# Substitutions in a nanobody modelled against archaeal PilT

The starting design was a 121-residue nanobody (VHH), modelled with its three CDR loops against a largely helical surface of the archaeal twitching motility protein PilT. Everything said here about binding comes from computed structures and outcomes, not from measurement. Residues are numbered sequentially along each chain, not by an antibody scheme.

Target sequence, possibly a single domain: MSSKEPTKAPLPRGVIIDANVLFIPFQFGVNLTESLRELLGEGVEIIVPSSVIDELERLPGEDWRKRAALKLARRFRIVRTEGKGDRAILELAKRLKLPVVTQDKELKKRLKAEGIKVITLRERSYFVFI

Starting nanobody: EVQLVESGGGLVQPGGSLRLSCAASGRTFNTVEYGWFRQAPGKGRELVASIFTVGGITYYPDSVEGRFTISRDNAKRMVYLQMNSLRAEDTAVYYCAAAEPSETPGEFDYWGQGTQVTVSS

Predicted complex (target, then binder):
């Protein structure tokens, strides 16, 4: 089958990330902005739900990696959400009609069940739709 | 197989400044984080600055924030620690360290041999 469709779907204007994605640069040296732009185009905006900020702030201790993740998150557009965890991410993705980046198997299943496109990191180096 | 060599330590008066250098060699392309640690006699080793290779995000503990600055020169494979407003309690051996990718970041895999910094009247 050809890798090209007769009509190319428009690239999404943004992409939503969960909390664990903010640790990927520190874990594996992957630049989120560059890598997501390679998949989604230069115009894509990375969106952090406010519930993800709240989640990071609630992590115990004064772990410097927590501070690094928060500092990184604040470089992106933060969008207000209600609720916590997977529910907040799912609600935001449905409302904005945007894909979600996650490594969490349970969240992947929930997103797919709602018809939301899912992006994941492969081989510690690049993002793909699944 | 990253080698790290520190330089720039010495004797300085309180309120003074020093710039430490760390030359990194070997397979540095896998490094995700560089850090500066210090260890005073009879005390544990403590992180005083770190920099992630992606995005240049830095971290400092409260004891040195506003006084110390970590930076990198990727072309020269150098990591620097600019130390200003030095105090007697900053006296220690300073170590450069590098970390490789890990599912649980927080351990540094490679260490230099250290450079002495002494802050004294």
């Amino acid at each position: 089958m050809s890798s090209k469709e007769p009509t190319k779907a428009p690239l999404p204007r943004g992409v939503i990330i969960d909390a664990n994605v903010l640790f990927i640069p520190f874990q594996f040296g992957v630049n989120l902005t560059e890598s997501l732009r390679e998949l989604l185009g230069e115009g894509v905006e990375i969106i952090v739900p406010s519930s993800v900020i709240d989640e990071l702030e609630r992590l115990p201790g004064e772990d410097w990696r927590k501070r690094a993740a928060l500092k990184l998150a604040r470089r992106f557009r933060i969008v207000r959400t209600e609720g916590k965890g997977d529910r907040a991410i799912l609600e935001l993705a449905k409302r904005l009609k945007l894909p979600v980046v996650t490594q969490d198997k349970e969240l992947k299943k929930r997103l797919k069940a709602e018809g939301i496109k899912v992006i994941t990191l492969r081989e510690r180096s690049y993002f793909v739709f699944i | 197989e990253v080698q790290l060599v520190e330089s720039g330590g010495g004797l300085v008066q309180p309120g003074g400044s020093l710039r430490l250098s760390c030359a990194a060699s070997g397979r540095t392309f896998n490094t995700v984080e560089y850090g500066w640690f210090r260890q005073a006699p009879g005390k544990g080793r403590e992180l005083v600055a770190s920099i992630f290779t992606v995005g240049g995000i830095t971290y400092y503990p409260d004891s040195v924030e506003g006084r110390f600055t970590i930076s990198r020169d990727n072309a020269k494979r150098m990591v620097y620690l600019q130390m200003n407003s030095l105090r007697a309690e900053d006296t220690a051996v300073y170590y450069c360290a590098a970390a490789e990718p890990s599912e649980t970041p927080g351990e540094f895999d490679y260490w230099g041999q250290g450079t002495q910094v002494t802050v004294s009247s």

The binder's CDR2 lay against target Pro25, Phe26, the Gly29–Asn31 loop and the helix spanning Trp64–Arg75. CDR3 met target Gln27, Phe28, Arg65 and Arg124. Each round modified the best design so far, called the incumbent.

## 1. Val54Thr

Binder Val54, in CDR2, packed against target Pro25, Gly29, Val30 and Asn31. Predicted binding of the Val54Thr variant showed a loss relative to the starting design, which remained the incumbent. No reliable pose emerged. Threonine resembles valine but trades a methyl for a hydroxyl, which may have been costly to bury.

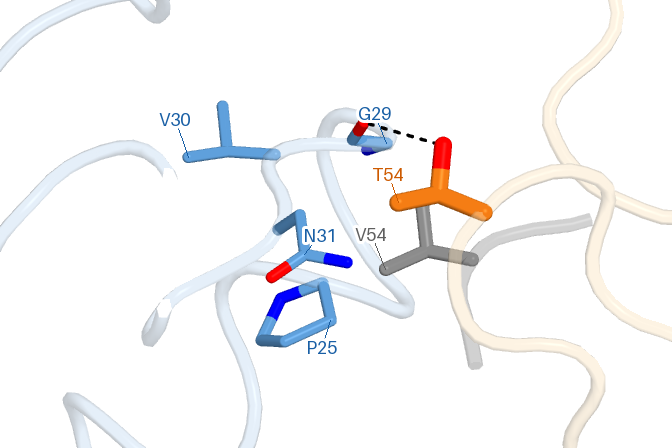
Val54Thr beside target Pro25, Gly29, Val30 and Asn31, with the old side chain gray, the new one orange and target residues blue. Only one of the repeated predictions is pictured each time, with dashes for its possible hydrogen bonds; the text counts only contacts that most of the models share.

## 2. Phe52Leu and Val54Tyr

Phe52Leu changed a CDR2 residue resting on target Phe26, Trp64 and Ala68, while Val54Tyr changed the valine beside Pro25. The variant was predicted to bind far more loosely than the incumbent. Its placement was uncertain. Lost aromatic packing or crowding at position 54 could have been responsible, but this round could not separate them.

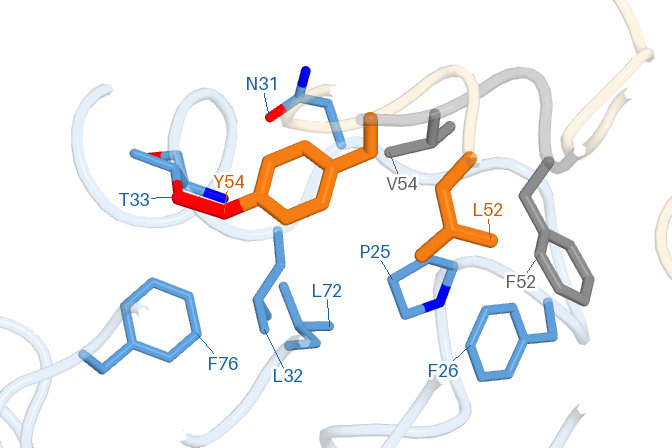
Phe52Leu and Val54Tyr near target Pro25, Phe26, Asn31 and Leu72.

## 3. Glu103Lys

Binder Glu103, in CDR3, formed a salt bridge with target Arg124, packed on Phe28 and hydrogen-bonded to Gln27 through its backbone. Glu103Lys greatly hurt predicted binding. The variant had no dependable pose, plausibly because two positive charges now faced each other.

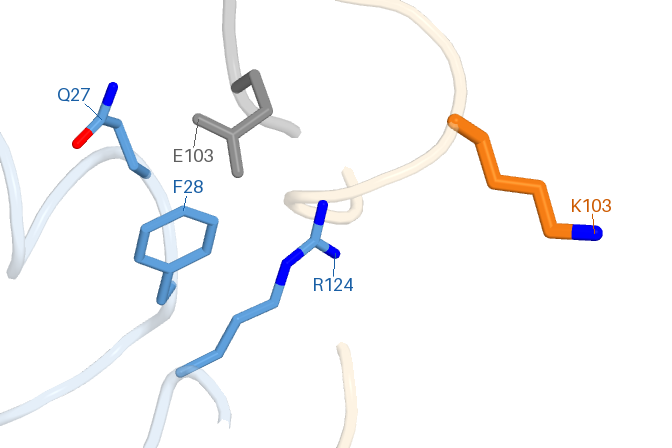
Glu103Lys laid onto the earlier design's pose, with target Gln27, Phe28 and Arg124.

## 4. Glu103Gln

Glu103Gln replaced the same Arg124 partner with a neutral amide of similar size. The computed result was a loss against the incumbent. The binding position was again unresolved. Together with the lysine result, this suggested that the negative charge itself mattered.

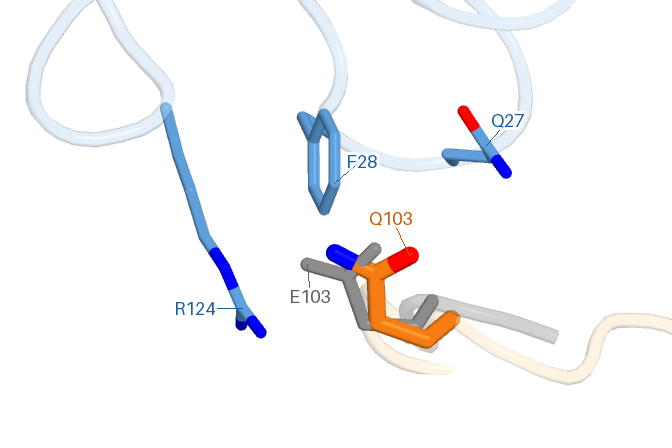
Glu103Gln beside target Gln27, Phe28 and Arg124.

## 5. Tyr59Asp

Binder Tyr59, in CDR2, leaned on target Trp64 and Arg67. Tyr59Asp gave a tighter predicted binder and became the incumbent. Aspartate kept both contacts and added salt bridges to Arg67 and Lys71, while binder Glu103 gained packing against Arg124. A carboxylate probably suited these basic side chains, one helical turn apart, better than a neutral ring did.

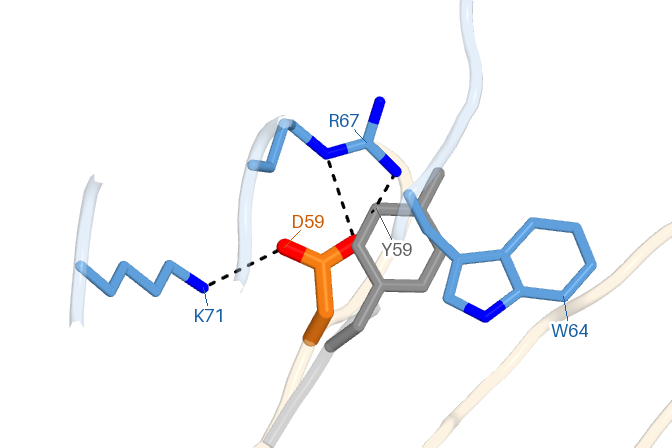
Tyr59Asp with target Trp64, Arg67 and Lys71.

## 6. Val54Thr with Asp59 in place

Val54Thr was applied to the new incumbent, where valine still touched target Pro25 and Gly29–Asn31. It severely weakened predicted binding. No reliable pose was found, so the added salt bridges apparently could not offset a hydroxyl at this position.

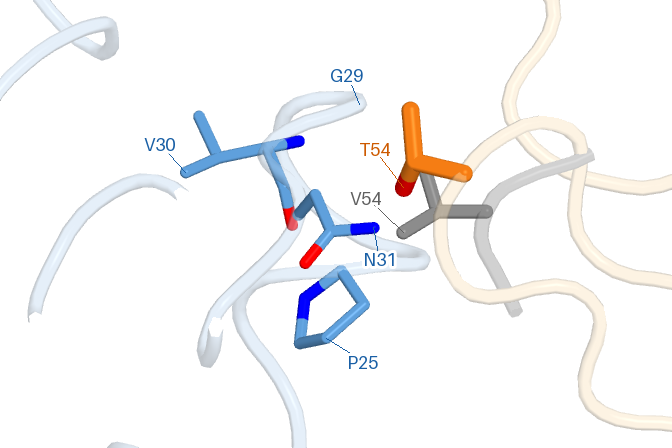
Val54Thr against target Pro25, Gly29, Val30 and Asn31.

## 7. Val54Ser

Val54Ser put a smaller, polar side chain against the same target loop. Modelled binding showed a large loss relative to the incumbent. The variant could not be placed with confidence. Serine presumably combined threonine's polarity with a loss of packing surface.

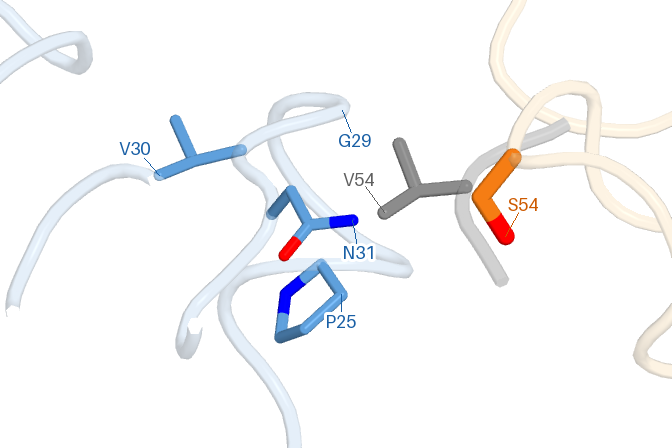
Val54Ser laid onto the earlier design's pose, with target Pro25, Gly29, Val30 and Asn31.

## 8. Phe52Leu

In the incumbent, binder Phe52 packed on target Phe26, Trp64, Arg65 and Ala68. Phe52Leu alone yielded a much looser predicted binder. No settled pose emerged. Leucine is also hydrophobic, so the size and flat face of the ring probably mattered in spanning these residues.

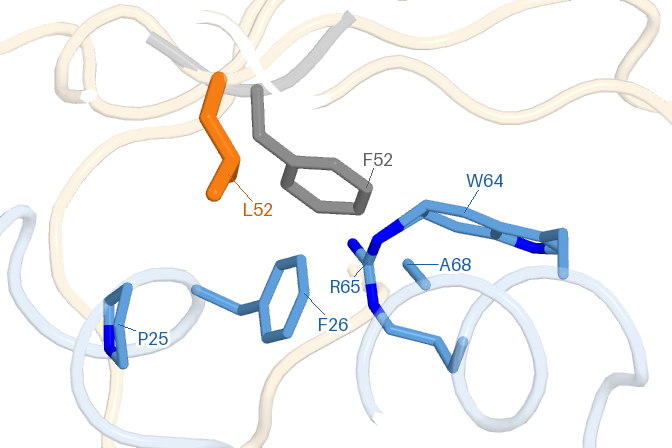
Phe52Leu among target Pro25, Phe26, Trp64, Arg65 and Ala68.

## 9. Ser50Ile and Asp59Trp

Ser50Ile enlarged a CDR2 residue that only grazed target Trp64, and Asp59Trp replaced the partner of Arg67 and Lys71. The pair badly hurt predicted binding. The resulting pose was unreliable. Tryptophan cannot form aspartate's salt bridges, and either larger side chain might have crowded the helix, but neither was tested alone.

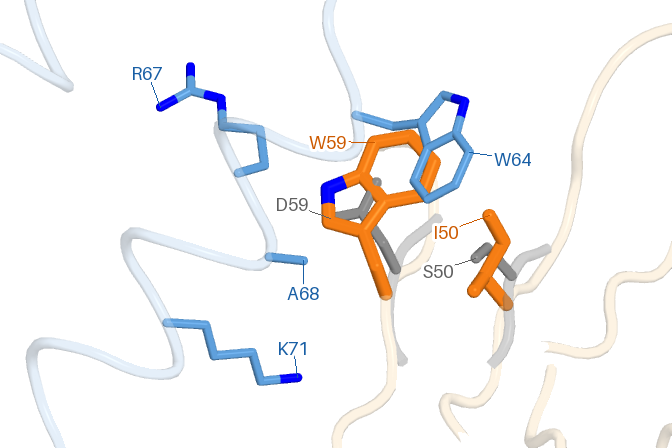
Ser50Ile and Asp59Trp facing target Trp64, Arg67, Ala68 and Lys71.

## 10. Pro105Lys

Binder Pro105, in CDR3, rested on target Gln27 in the incumbent. For Pro105Lys, the predicted result was a loss in binding. Lysine left Gln27 and touched Asp63 without forming a salt bridge. Its positive charge may have been unwelcome near target Arg65.

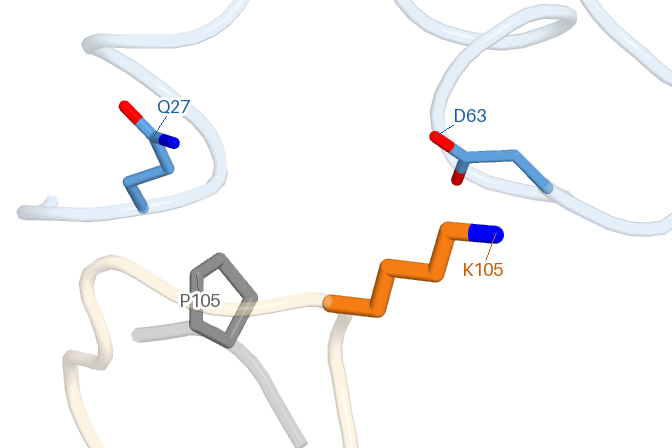
Pro105Lys with target Gln27 and Asp63.

## 11. Pro105Leu

Pro105Leu replaced the same Gln27 contact with a branched, nonpolar side chain. The variant was expected to bind more tightly and became the incumbent, retaining Asp59. Leucine kept Gln27 and also reached target Phe23, Phe26 and Arg65, probably covering a partly hydrophobic patch that proline had left open.

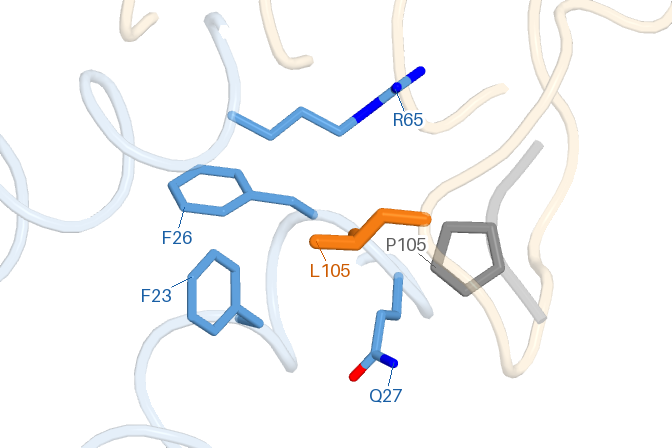
Pro105Leu with target Phe23, Phe26, Gln27 and Arg65.

## 12. Gly55Tyr

Binder Gly55, in CDR2, offered only a backbone hydrogen bond to target Arg75. Gly55Tyr greatly helped predicted binding and was carried forward with Asp59 and Leu105.

Tyrosine kept that bond and packed on target Pro25, Asn31, Leu72 and Phe76. It also hydrogen-bonded to Asn31, Thr33 and the backbone of Leu32 and Thr33. Binder Val54 lost contact with Val30, and binder Ile57 with Arg75. These losses were apparently outweighed by filling a vacant site that had nonpolar walls for the ring and polar partners for the hydroxyl.

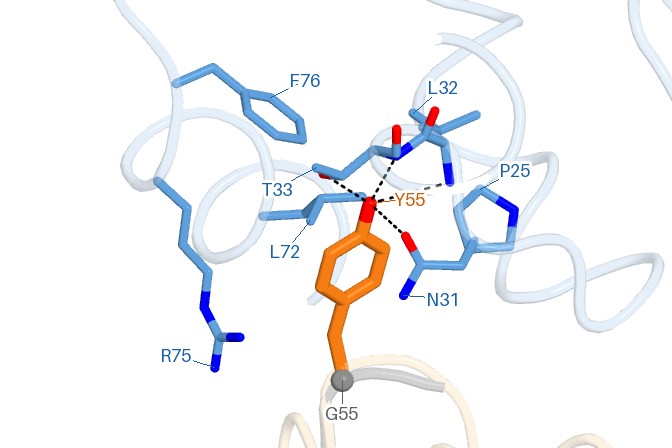
Gly55Tyr among target Pro25, Asn31, Leu32, Thr33, Leu72, Arg75 and Phe76.

## 13. Val54Phe

Binder Val54 now packed on target Pro25, Gly29 and Asn31. Val54Phe produced a large loss in computed binding relative to the incumbent. The ring touched Pro25 and Phe26 but left the loop. Binder Val32, Ile57 and Asp59 also lost packing on target Phe28, Phe26 and Trp64, respectively, suggesting that the extra bulk displaced the nanobody. With the polar variants, this pointed to a site suited to a compact, nonpolar residue.

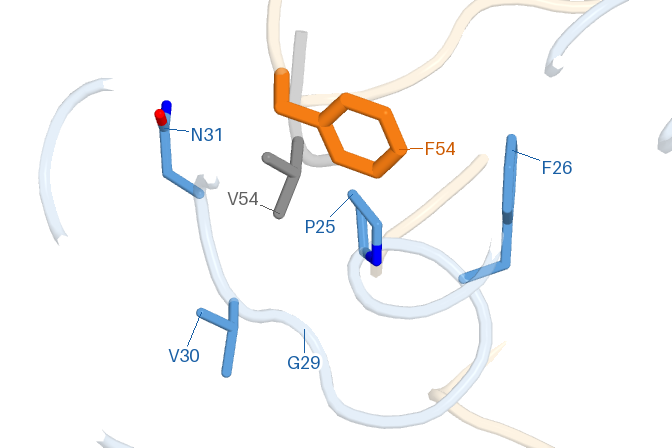
Val54Phe beside target Pro25, Phe26, Gly29, Val30 and Asn31.

## 14. Ser102Tyr and Leu105Ser

Ser102Tyr changed a CDR3 residue linked to target Gln27 by a backbone-to-backbone hydrogen bond. Leu105Ser changed the residue covering Phe23, Phe26, Gln27 and Arg65. The variant was predicted to be a tighter binder and became the incumbent.

Tyr102 kept the backbone link, added another hydrogen bond to Gln27, packed on Phe26, Gln27 and Arg65, and hydrogen-bonded to Arg65. Ser105 made no lasting contact. Arg65 also gained packing from binder Phe52 and a hydrogen bond from the backbone of binder Gly106. Tyrosine seemed to take over much of leucine's patch, perhaps with serine making room, but their separate contributions were not established.

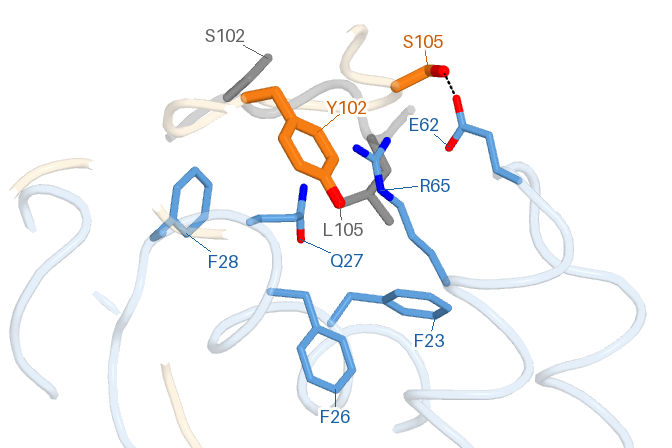
Ser102Tyr and Leu105Ser near target Phe23, Phe26, Gln27 and Arg65.

## 15. Tyr102Val

Tyr102Val replaced the ring lying against target Phe26, Gln27 and Arg65. It sharply reduced predicted binding, and the incumbent stood. Valine only brushed Gln27 and Phe28, the hydrogen bonds at this position disappeared, and binder Glu103 lost its packing on Phe28. Valine probably lacked both the reach and the hydroxyl needed to anchor the loop.

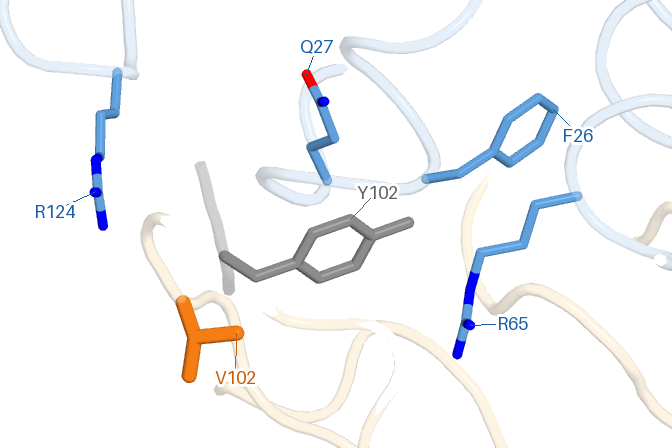
Tyr102Val with target Phe26, Gln27, Arg65 and Arg124.

## The best design

The best design came from round 14 and carried Gly55Tyr, Tyr59Asp, Ser102Tyr and Pro105Ser. It was predicted to bind far better than the starting design, with a confidently modelled interface.

Final sequence: EVQLVESGGGLVQPGGSLRLSCAASGRTFNTVEYGWFRQAPGKGRELVASIFTVYGITDYPDSVEGRFTISRDNAKRMVYLQMNSLRAEDTAVYYCAAAEPYETSGEFDYWGQGTQVTVSS

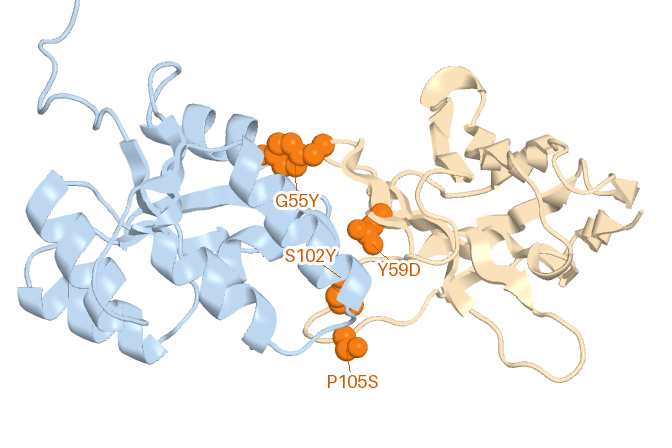
The whole final complex, with the target pale blue, the binder pale orange and side chains that differ from the start as orange spheres.

## What the target wants from a binder

In CDR2, the predictions favored phenylalanine at binder position 52 against target Phe26 and Ala68, and compact valine at 54 against Pro25 and the neighboring loop. The largest predicted gain came from tyrosine at 55, which combined packing near Leu72 with hydrogen bonds to Asn31–Thr33.

The target's basic residues favored acidic partners: binder Asp59 for Arg67 and Lys71, and binder Glu103 for Arg124. The target patch of Phe26, Gln27 and Arg65 favored cover from CDR3, either by Leu105 or, better, by Tyr102 paired with Ser105.

The predictions argued against polar or bulky residues at binder position 54, smaller aliphatic replacements for Phe52 or Tyr102, removal or reversal of the charge at 103, lysine at 105, and the combination of Ile50 with Trp59.